# Editing a minibinder against a glutaredoxin-like protein

The target was a glutaredoxin-like protein from Saccharomycetales.

Target sequence: MRISQYLLKSVTFYTRPQCGLCGTAKTNLMAAGKTVPFDYKEVNIDEPENKEFYDLYAFDVPVMKFEDGSSEKIVMHRITTEQAIETLNSL

Starting binder: SRSERLIIIIIIKVAIVNKNLAKALSPNASEEEKERLIRQIQQNMDDAFEALYALEDLPESEKVRIVHRFRRTVKRIVYRDVLGVDSELANQ

Modelled complex:
């Protein structure tokens, strides 16, 4: 395990209330965290303070931004646990 | 059957999206009415996509392709034709 990559890996989960796809994606993403740990951040795009993310992602939720300080990958709509692990490892 | 129920949900939700797009394109729609219609479009699209992904006889790659095309089409109409915003946002 490379310490620098482990310490810097994060996933920002852009979501909204009453979103069935969002619930399923979150479940699969959190399961991947049991294999490849990451810092989880959640953004409810319908909150007024999150207007900029509403403008970007309102038609795309759920949106998952994977980051490790030097690279970034974005997955939209659906993710399997295997895909999330692969994405985390490919950073 | 479960597949028949899912297909009916998809048809209904897509029909609602199309009706709300037509309303939002009306020259008489207020900014408040456009915002309300856009939120309803988003919710009904989310519902339709959830039902589509739940279909068992359709390959995952086809589900992804259909969702991507429909999302891009609706997003383009909303940003370009309803809101009149920059084409860069419409094409994301």
């Amino acid at each position: 395990m490379r310490i620098s990559q482990y310490l810097l890996k994060s996933v920002t989960f852009y979501t909204r209330p009453q979103c069935g796809l969002c619930g399923t994606a979150k479940t699969n993403l959190m399961a991947a965290g049991k294999t490849v740990p990451f810092d989880y951040k959640e953004v409810n795009i319908d909150e007024p303070e999150n207007k900029e993310f509403y403008d970007l992602y309102a038609f795309d939720v759920p949106v998952m931004k994977f980051e490790d300080g030097s690279s970034e990958k974005i997955v939209m709509h659906r993710i399997t646990t295997e895909q999330a692990i692969e994405t985390l490892n490919s950073l | 059957s479960r597949s028949e129920r899912l297909i009916i949900i998809i048809i209904i939700k897509v029909a609602i999206v199309n009706k709300n797009l037509a309303k939002a394109l009306s020259p008489n729609a207020s900014e408040e009415e456009k915002e309300r219609l856009i939120r309803q479009i988003q919710q009904n699209m989310d519902d339709a996509f959830e039902a589509l992904y739940a279909l068992e006889d359709l390959p995952e790659s086809e589900k992804v392709r259909i969702v991507h095309r429909f999302r891009r089409t609706v997003k383009r109409i909303v940003y370009r034709d309803v809101l009149g915003v920059d084409s860069e946002l419409a094409n994301q």

All structures and binding effects here were computed, and none was tested experimentally.

## R to H at position 71

With R to H at binder position 71, the predicted interaction suffered badly. R71, in helix 3, had lain against target F59, D60 and H77 and formed a salt bridge with D60. The mutant could not be placed reliably on the target, perhaps because histidine is shorter and mostly uncharged. The starting design remained the current lead.

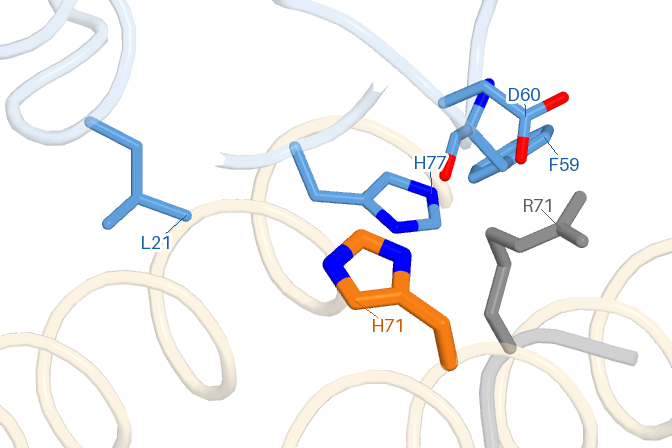
R to H at position 71 with target L21, F59, D60 and H77, showing the old side chain in gray, the new in orange and the target in blue. The close-ups each come from a single predicted structure, whose polar contacts are dashed; the text counts only contacts that most of the models share.

## E to R at position 60

Under E to R at position 60, predicted affinity went down sharply. Binder E60, also in helix 3, had formed a salt bridge with target R78. Reversing the charge presumably turned attraction into repulsion, and no convincing complex emerged. The edit was dropped.

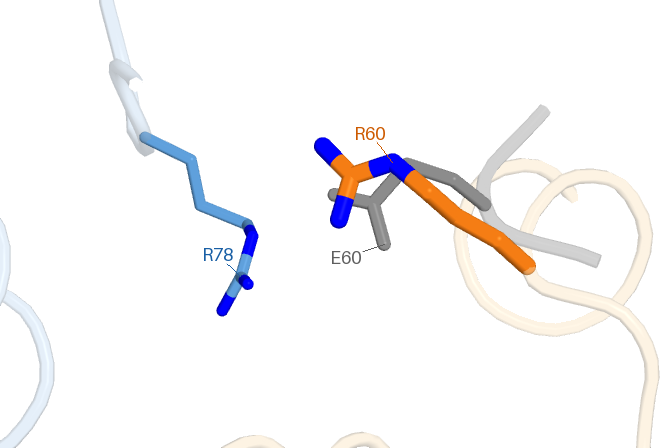
E to R at position 60, with target R78.

## K to Y at position 75

The mutant with K to Y at position 75 behaved as a severely compromised binder in the model. Binder K75 had rested against target F59 while pairing its charge with target D60. Tyrosine offers a greasy surface but no positive charge, which may explain why the binding mode became uncertain. K75 stayed.

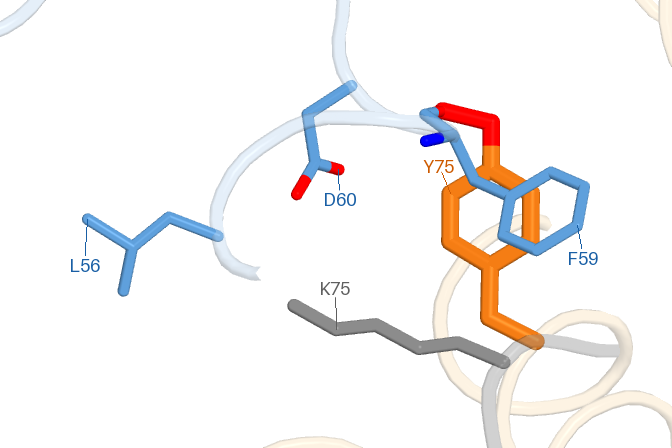
K to Y at position 75, with target L56, F59 and D60.

## I to M at position 41, E to Y at position 50

With I to M at position 41 and E to Y at position 50, the modeled interface became much weaker. In helix 2, binder I41 had only grazed target F59, while E50 had sat against target G20 and L21. Tyrosine might have crowded that loop-to-helix junction, but without a dependable structure or separate mutants, neither edit could be blamed. Both were discarded.

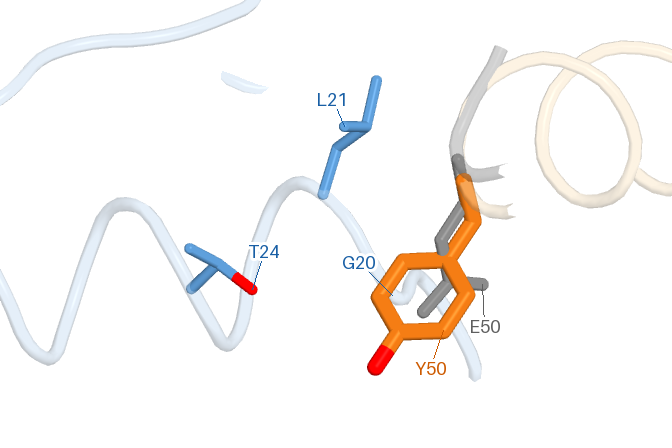
E to Y at position 50, with target G20, L21 and T24.

## D to Q at position 46

Predicted affinity following D to Q at position 46 turned out much higher. Binder D46, in helix 2, had formed a salt bridge with target R16, whereas the longer, neutral glutamine leaned on target L21. Binder E50 also gained hydrogen bonds to the backbone of target G20 and L21.

Better seating there apparently outweighed the lost bridge, the loss of binder Q42's packing on R16, and a new approach of like charges between binder R39 and R16. This mutant became the current lead.

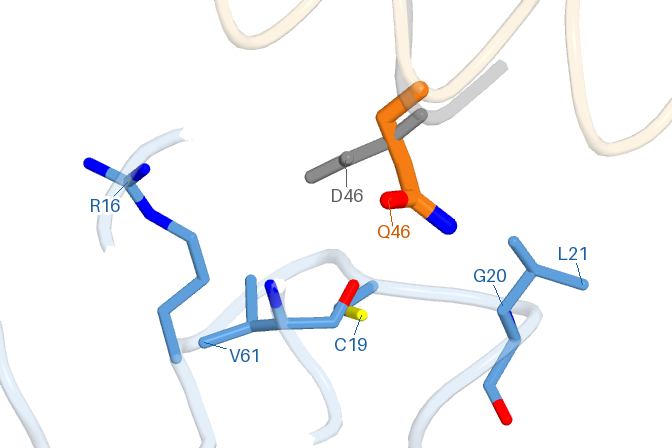
D to Q at position 46, with target R16, C19, G20, L21 and V61.

## Y to Q at position 53

The predicted affinity of the mutant with Y to Q at position 53 came out behind the current lead. Binder Y53 had spanned target L21 and R78, but glutamine reached only R78. Binder Q46 and E50 also lost, respectively, their packing and hydrogen bond with L21, despite new bonds from binder R71 to target F59 and H77. The broad ring probably helped seat helix 2 over L21, and it was retained.

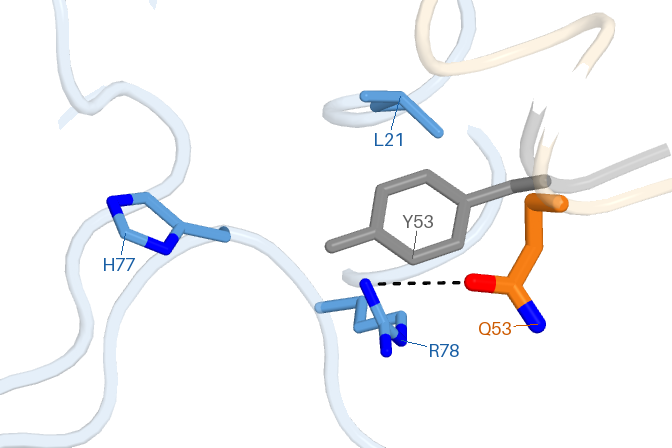
Y to Q at position 53, with target L21, H77 and R78.

## Q to N at position 92

The predicted interaction was essentially unaffected by Q to N at position 92. The binder's terminal glutamine had brushed target L56 and Y57, and asparagine brushed L56 and D60. Shortening such a loosely engaged amide seemed to matter little, and the current lead stood.

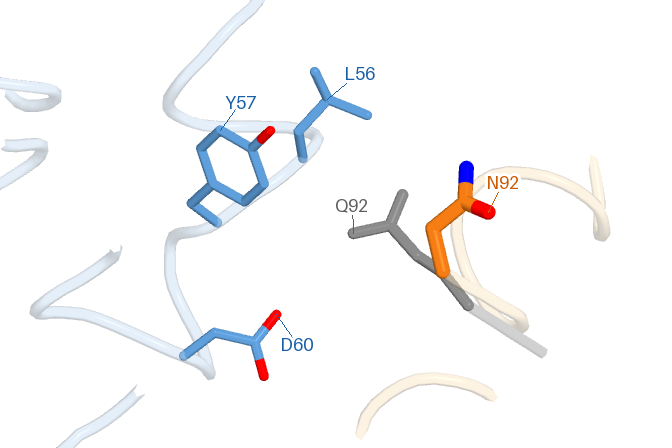
Q to N at position 92, with target L56, Y57 and D60.

## E to I at position 35, E to F at position 60

Under E to I at position 35 and E to F at position 60, computed affinity fell steeply. Binder E35 had made no lasting target contact, while E60 had paired with target R78. The mutant had no well-defined bound position. Losing that salt bridge was the likelier cause, given the earlier arginine result, though this pair did not isolate it. Neither edit was kept.

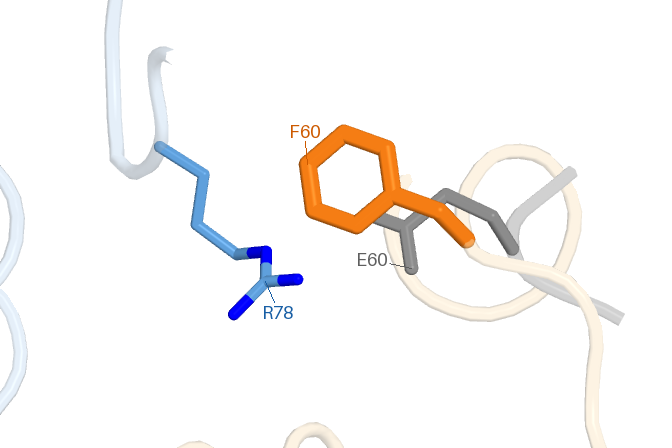
E to F at position 60, superimposed on the earlier design's pose, with target R78.

## E to R at position 50, Y to L at position 53

The mutant with E to R at position 50 and Y to L at position 53 was predicted to be a far poorer binder. Binder E50 had accepted backbone hydrogen bonds from target G20 and L21, and Y53 had covered target L21 and R78. Arginine cannot accept those bonds, and leucine covers less surface. Either could have contributed to the uncertain placement, and both were rejected.

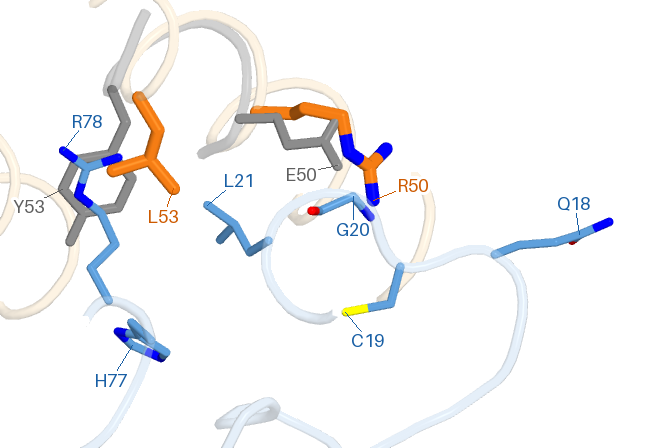
E to R at position 50 and Y to L at position 53, superimposed on the earlier pose, with target Q18, C19, G20, L21, H77 and R78.

## V to D at position 78

With V to D at position 78, the interface was expected to be much weaker. Binder V78, in helix 3, had pressed against target F59. Burying a carboxylate beside that ring would cost it its water without supplying a polar partner, a plausible reason why no reliable complex formed in the model. Valine stayed.

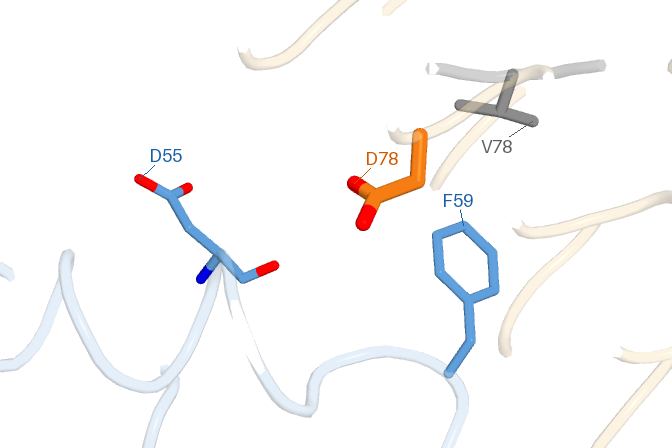
V to D at position 78, with target D55 and F59.

## E to W at position 35, E to P at position 50

Computed affinity following E to W at position 35 and E to P at position 50 turned out far lower. Binder E35 had lacked a stable partner, but E50 had gripped target G20 and L21. Proline would remove those hydrogen bonds and could distort helix 2, although the mutant's placement was too doubtful to confirm this or to clear tryptophan. Both edits were abandoned.

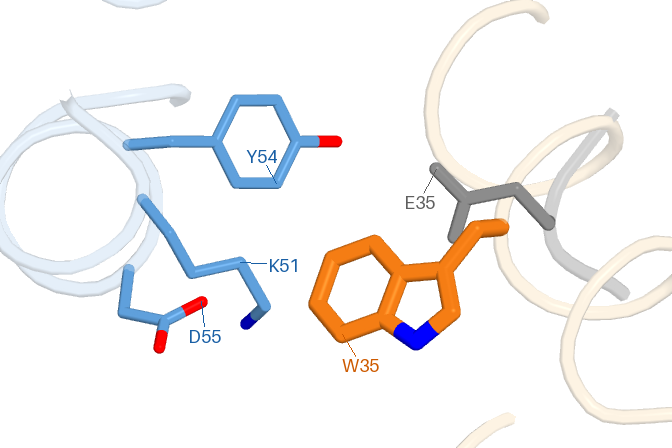
E to W at position 35, superimposed on the earlier pose, with target K51, Y54 and D55.

## E to H at position 50

With E to H at position 50, predicted affinity came out about even with the current lead. Histidine still lay against target G20 and L21 but lacked glutamate's backbone hydrogen bonds. Meanwhile, binder Q46 gained one to the backbone of target V61, possibly compensating. A negative charge at position 50 therefore appeared dispensable, though E50 was carried forward.

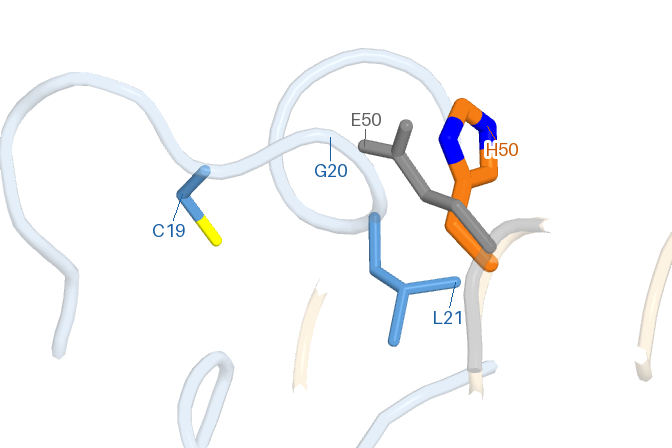
E to H at position 50, with target C19, G20 and L21.

## Q to A at position 42, V to E at position 64

The modeled interaction benefited from Q to A at position 42 together with V to E at position 64. Binder Q42 had hydrogen-bonded to target R16 and Y54 and touched A58 and F59; alanine kept only the F59 contact. Binder I38 and I41 now packed on F59 too, as though the smaller residue let helix 2 settle closer. Binder R71 gained a hydrogen bond to F59's backbone while losing its packing on target D60, and binder R39 no longer crowded R16.

In helix 3, V64 had made no persistent contact, whereas E64 formed a salt bridge with target R78. The credit could not be divided, and both edits entered the current lead.

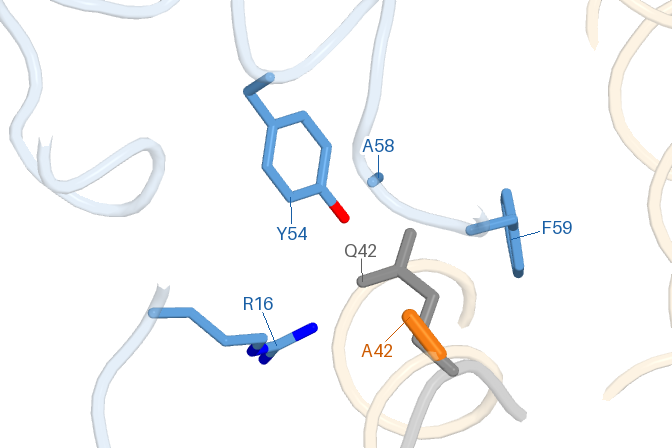
Q to A at position 42, with target R16, Y54, A58 and F59.

## E to F at position 64

Under E to F at position 64, predicted affinity dropped a long way. The salt bridge to target R78 vanished, and phenylalanine found no stable partner. Binder Q92 also let go of target L56, Y57 and M76, although binder R71 gained packing on target F59 and D60. Since valine had been tolerated here without a bridge, the bulky ring may have carried a cost of its own. E64 was retained.

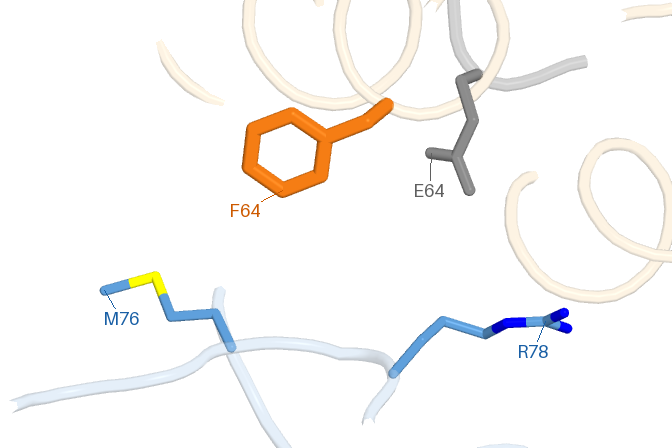
E to F at position 64, with target M76 and R78.

## V to E at position 74, V to L at position 78

The mutant with V to E at position 74 and V to L at position 78 behaved as a much weaker binder in the prediction. Both binder valines had touched target F59. L78 still did, but E74 did not, binder I41 lost the ring as well, and Q92 slipped from target L56 and Y57. A charge in this hydrophobic cluster was the natural suspect, though leucine's extra bulk could have contributed. Both valines stayed.

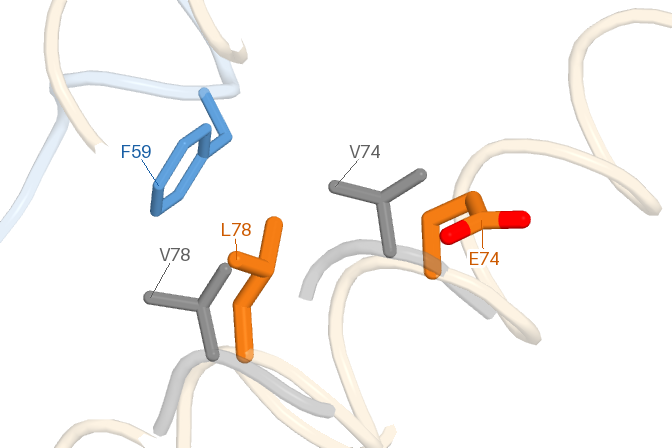
V to E at position 74 and V to L at position 78, with target F59.

## Q to E at position 40

With Q to E at position 40, the modeled interface became neither stronger nor weaker. Neither side chain at this helix 2 position engaged the target, and binder E50's lost hydrogen bond to target L21 had no evident cost. The current lead was unchanged.

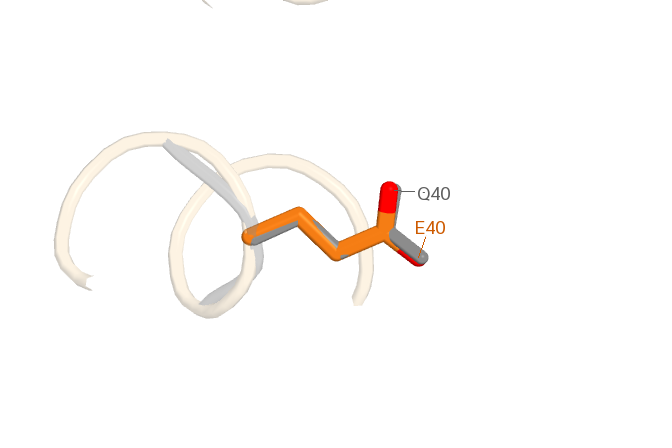
Q to E at position 40, with no target residue near enough to be drawn.

## N to K at position 28, M to Q at position 45

Predicted affinity following N to K at position 28 and M to Q at position 45 turned out lower. Binder loop position 28 had no sustained target contact either way. M45 had packed against target F59, which the more polar glutamine only skimmed, and binder Q92 lost its packing on target Y57 and M76. Poorer coverage of F59 seemed the likelier cause, and the pair was dropped.

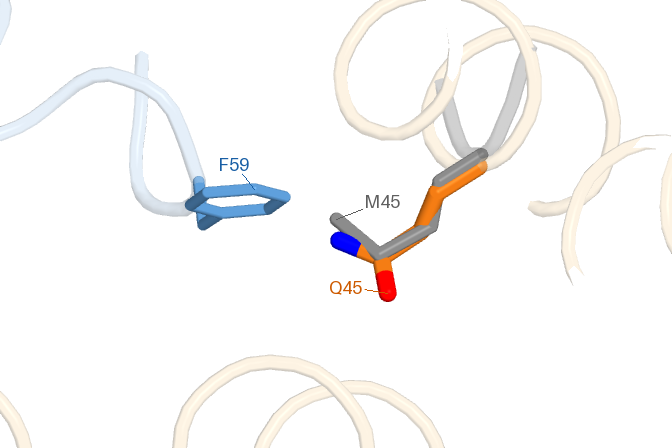
M to Q at position 45, with target F59.

## I to V at position 41, R to N at position 71

With I to V at position 41 and R to N at position 71, computed affinity came out behind the current lead. Binder V41 preserved the contact with target F59. N71 hydrogen-bonded to target D60, replacing arginine's bond to the F59 backbone and its packing on target H77. Binder Q46 and E50 loosened their hold around target L21, despite new contacts from Q46 to target V61 and binder V67 to H77. Arginine's reach may have mattered, but the edits were not separated, and neither was kept.

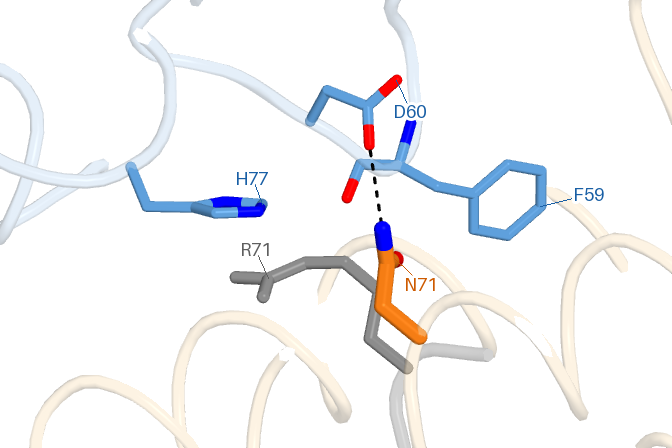
R to N at position 71, with target F59, D60 and H77.

## The best design and what the target favored

The best design carried D to Q at position 46, Q to A at position 42 and V to E at position 64. It was predicted to bind far better than the start, with a confidently modeled interface.

Final binder: SRSERLIIIIIIKVAIVNKNLAKALSPNASEEEKERLIRQIAQNMQDAFEALYALEDLPESEKERIVHRFRRTVKRIVYRDVLGVDSELANQ

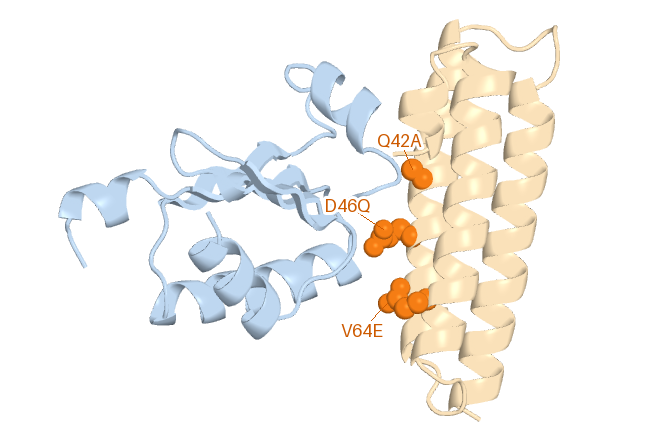
The final complex, with the target pale blue, the binder pale orange and the changed side chains as orange spheres.

The predictions favored a largely nonpolar cradle for target F59, built from binder I38, I41, A42, M45, V74, V78 and Y79. Beside it, they favored long, positive side chains at binder positions 71 and 75, with R71 reaching the F59 backbone and target H77, and K75 pairing with target D60.

Target R78 was best served by acidic residues at binder positions 60 and 64. Around target G20 and L21, the models preferred neutral Q46 and aromatic Y53, and accepted either glutamate or histidine at position 50. Conservative edits at binder positions 40 and 92 made little difference.

The predictions argued against putting charged or polar replacements into the F59 cradle, shortening R71, removing K75's charge, or facing target R78 with arginine or phenylalanine in place of the acids. They also showed that a salt bridge need not always be preserved, since the largest predicted gain came from giving one up at binder position 46.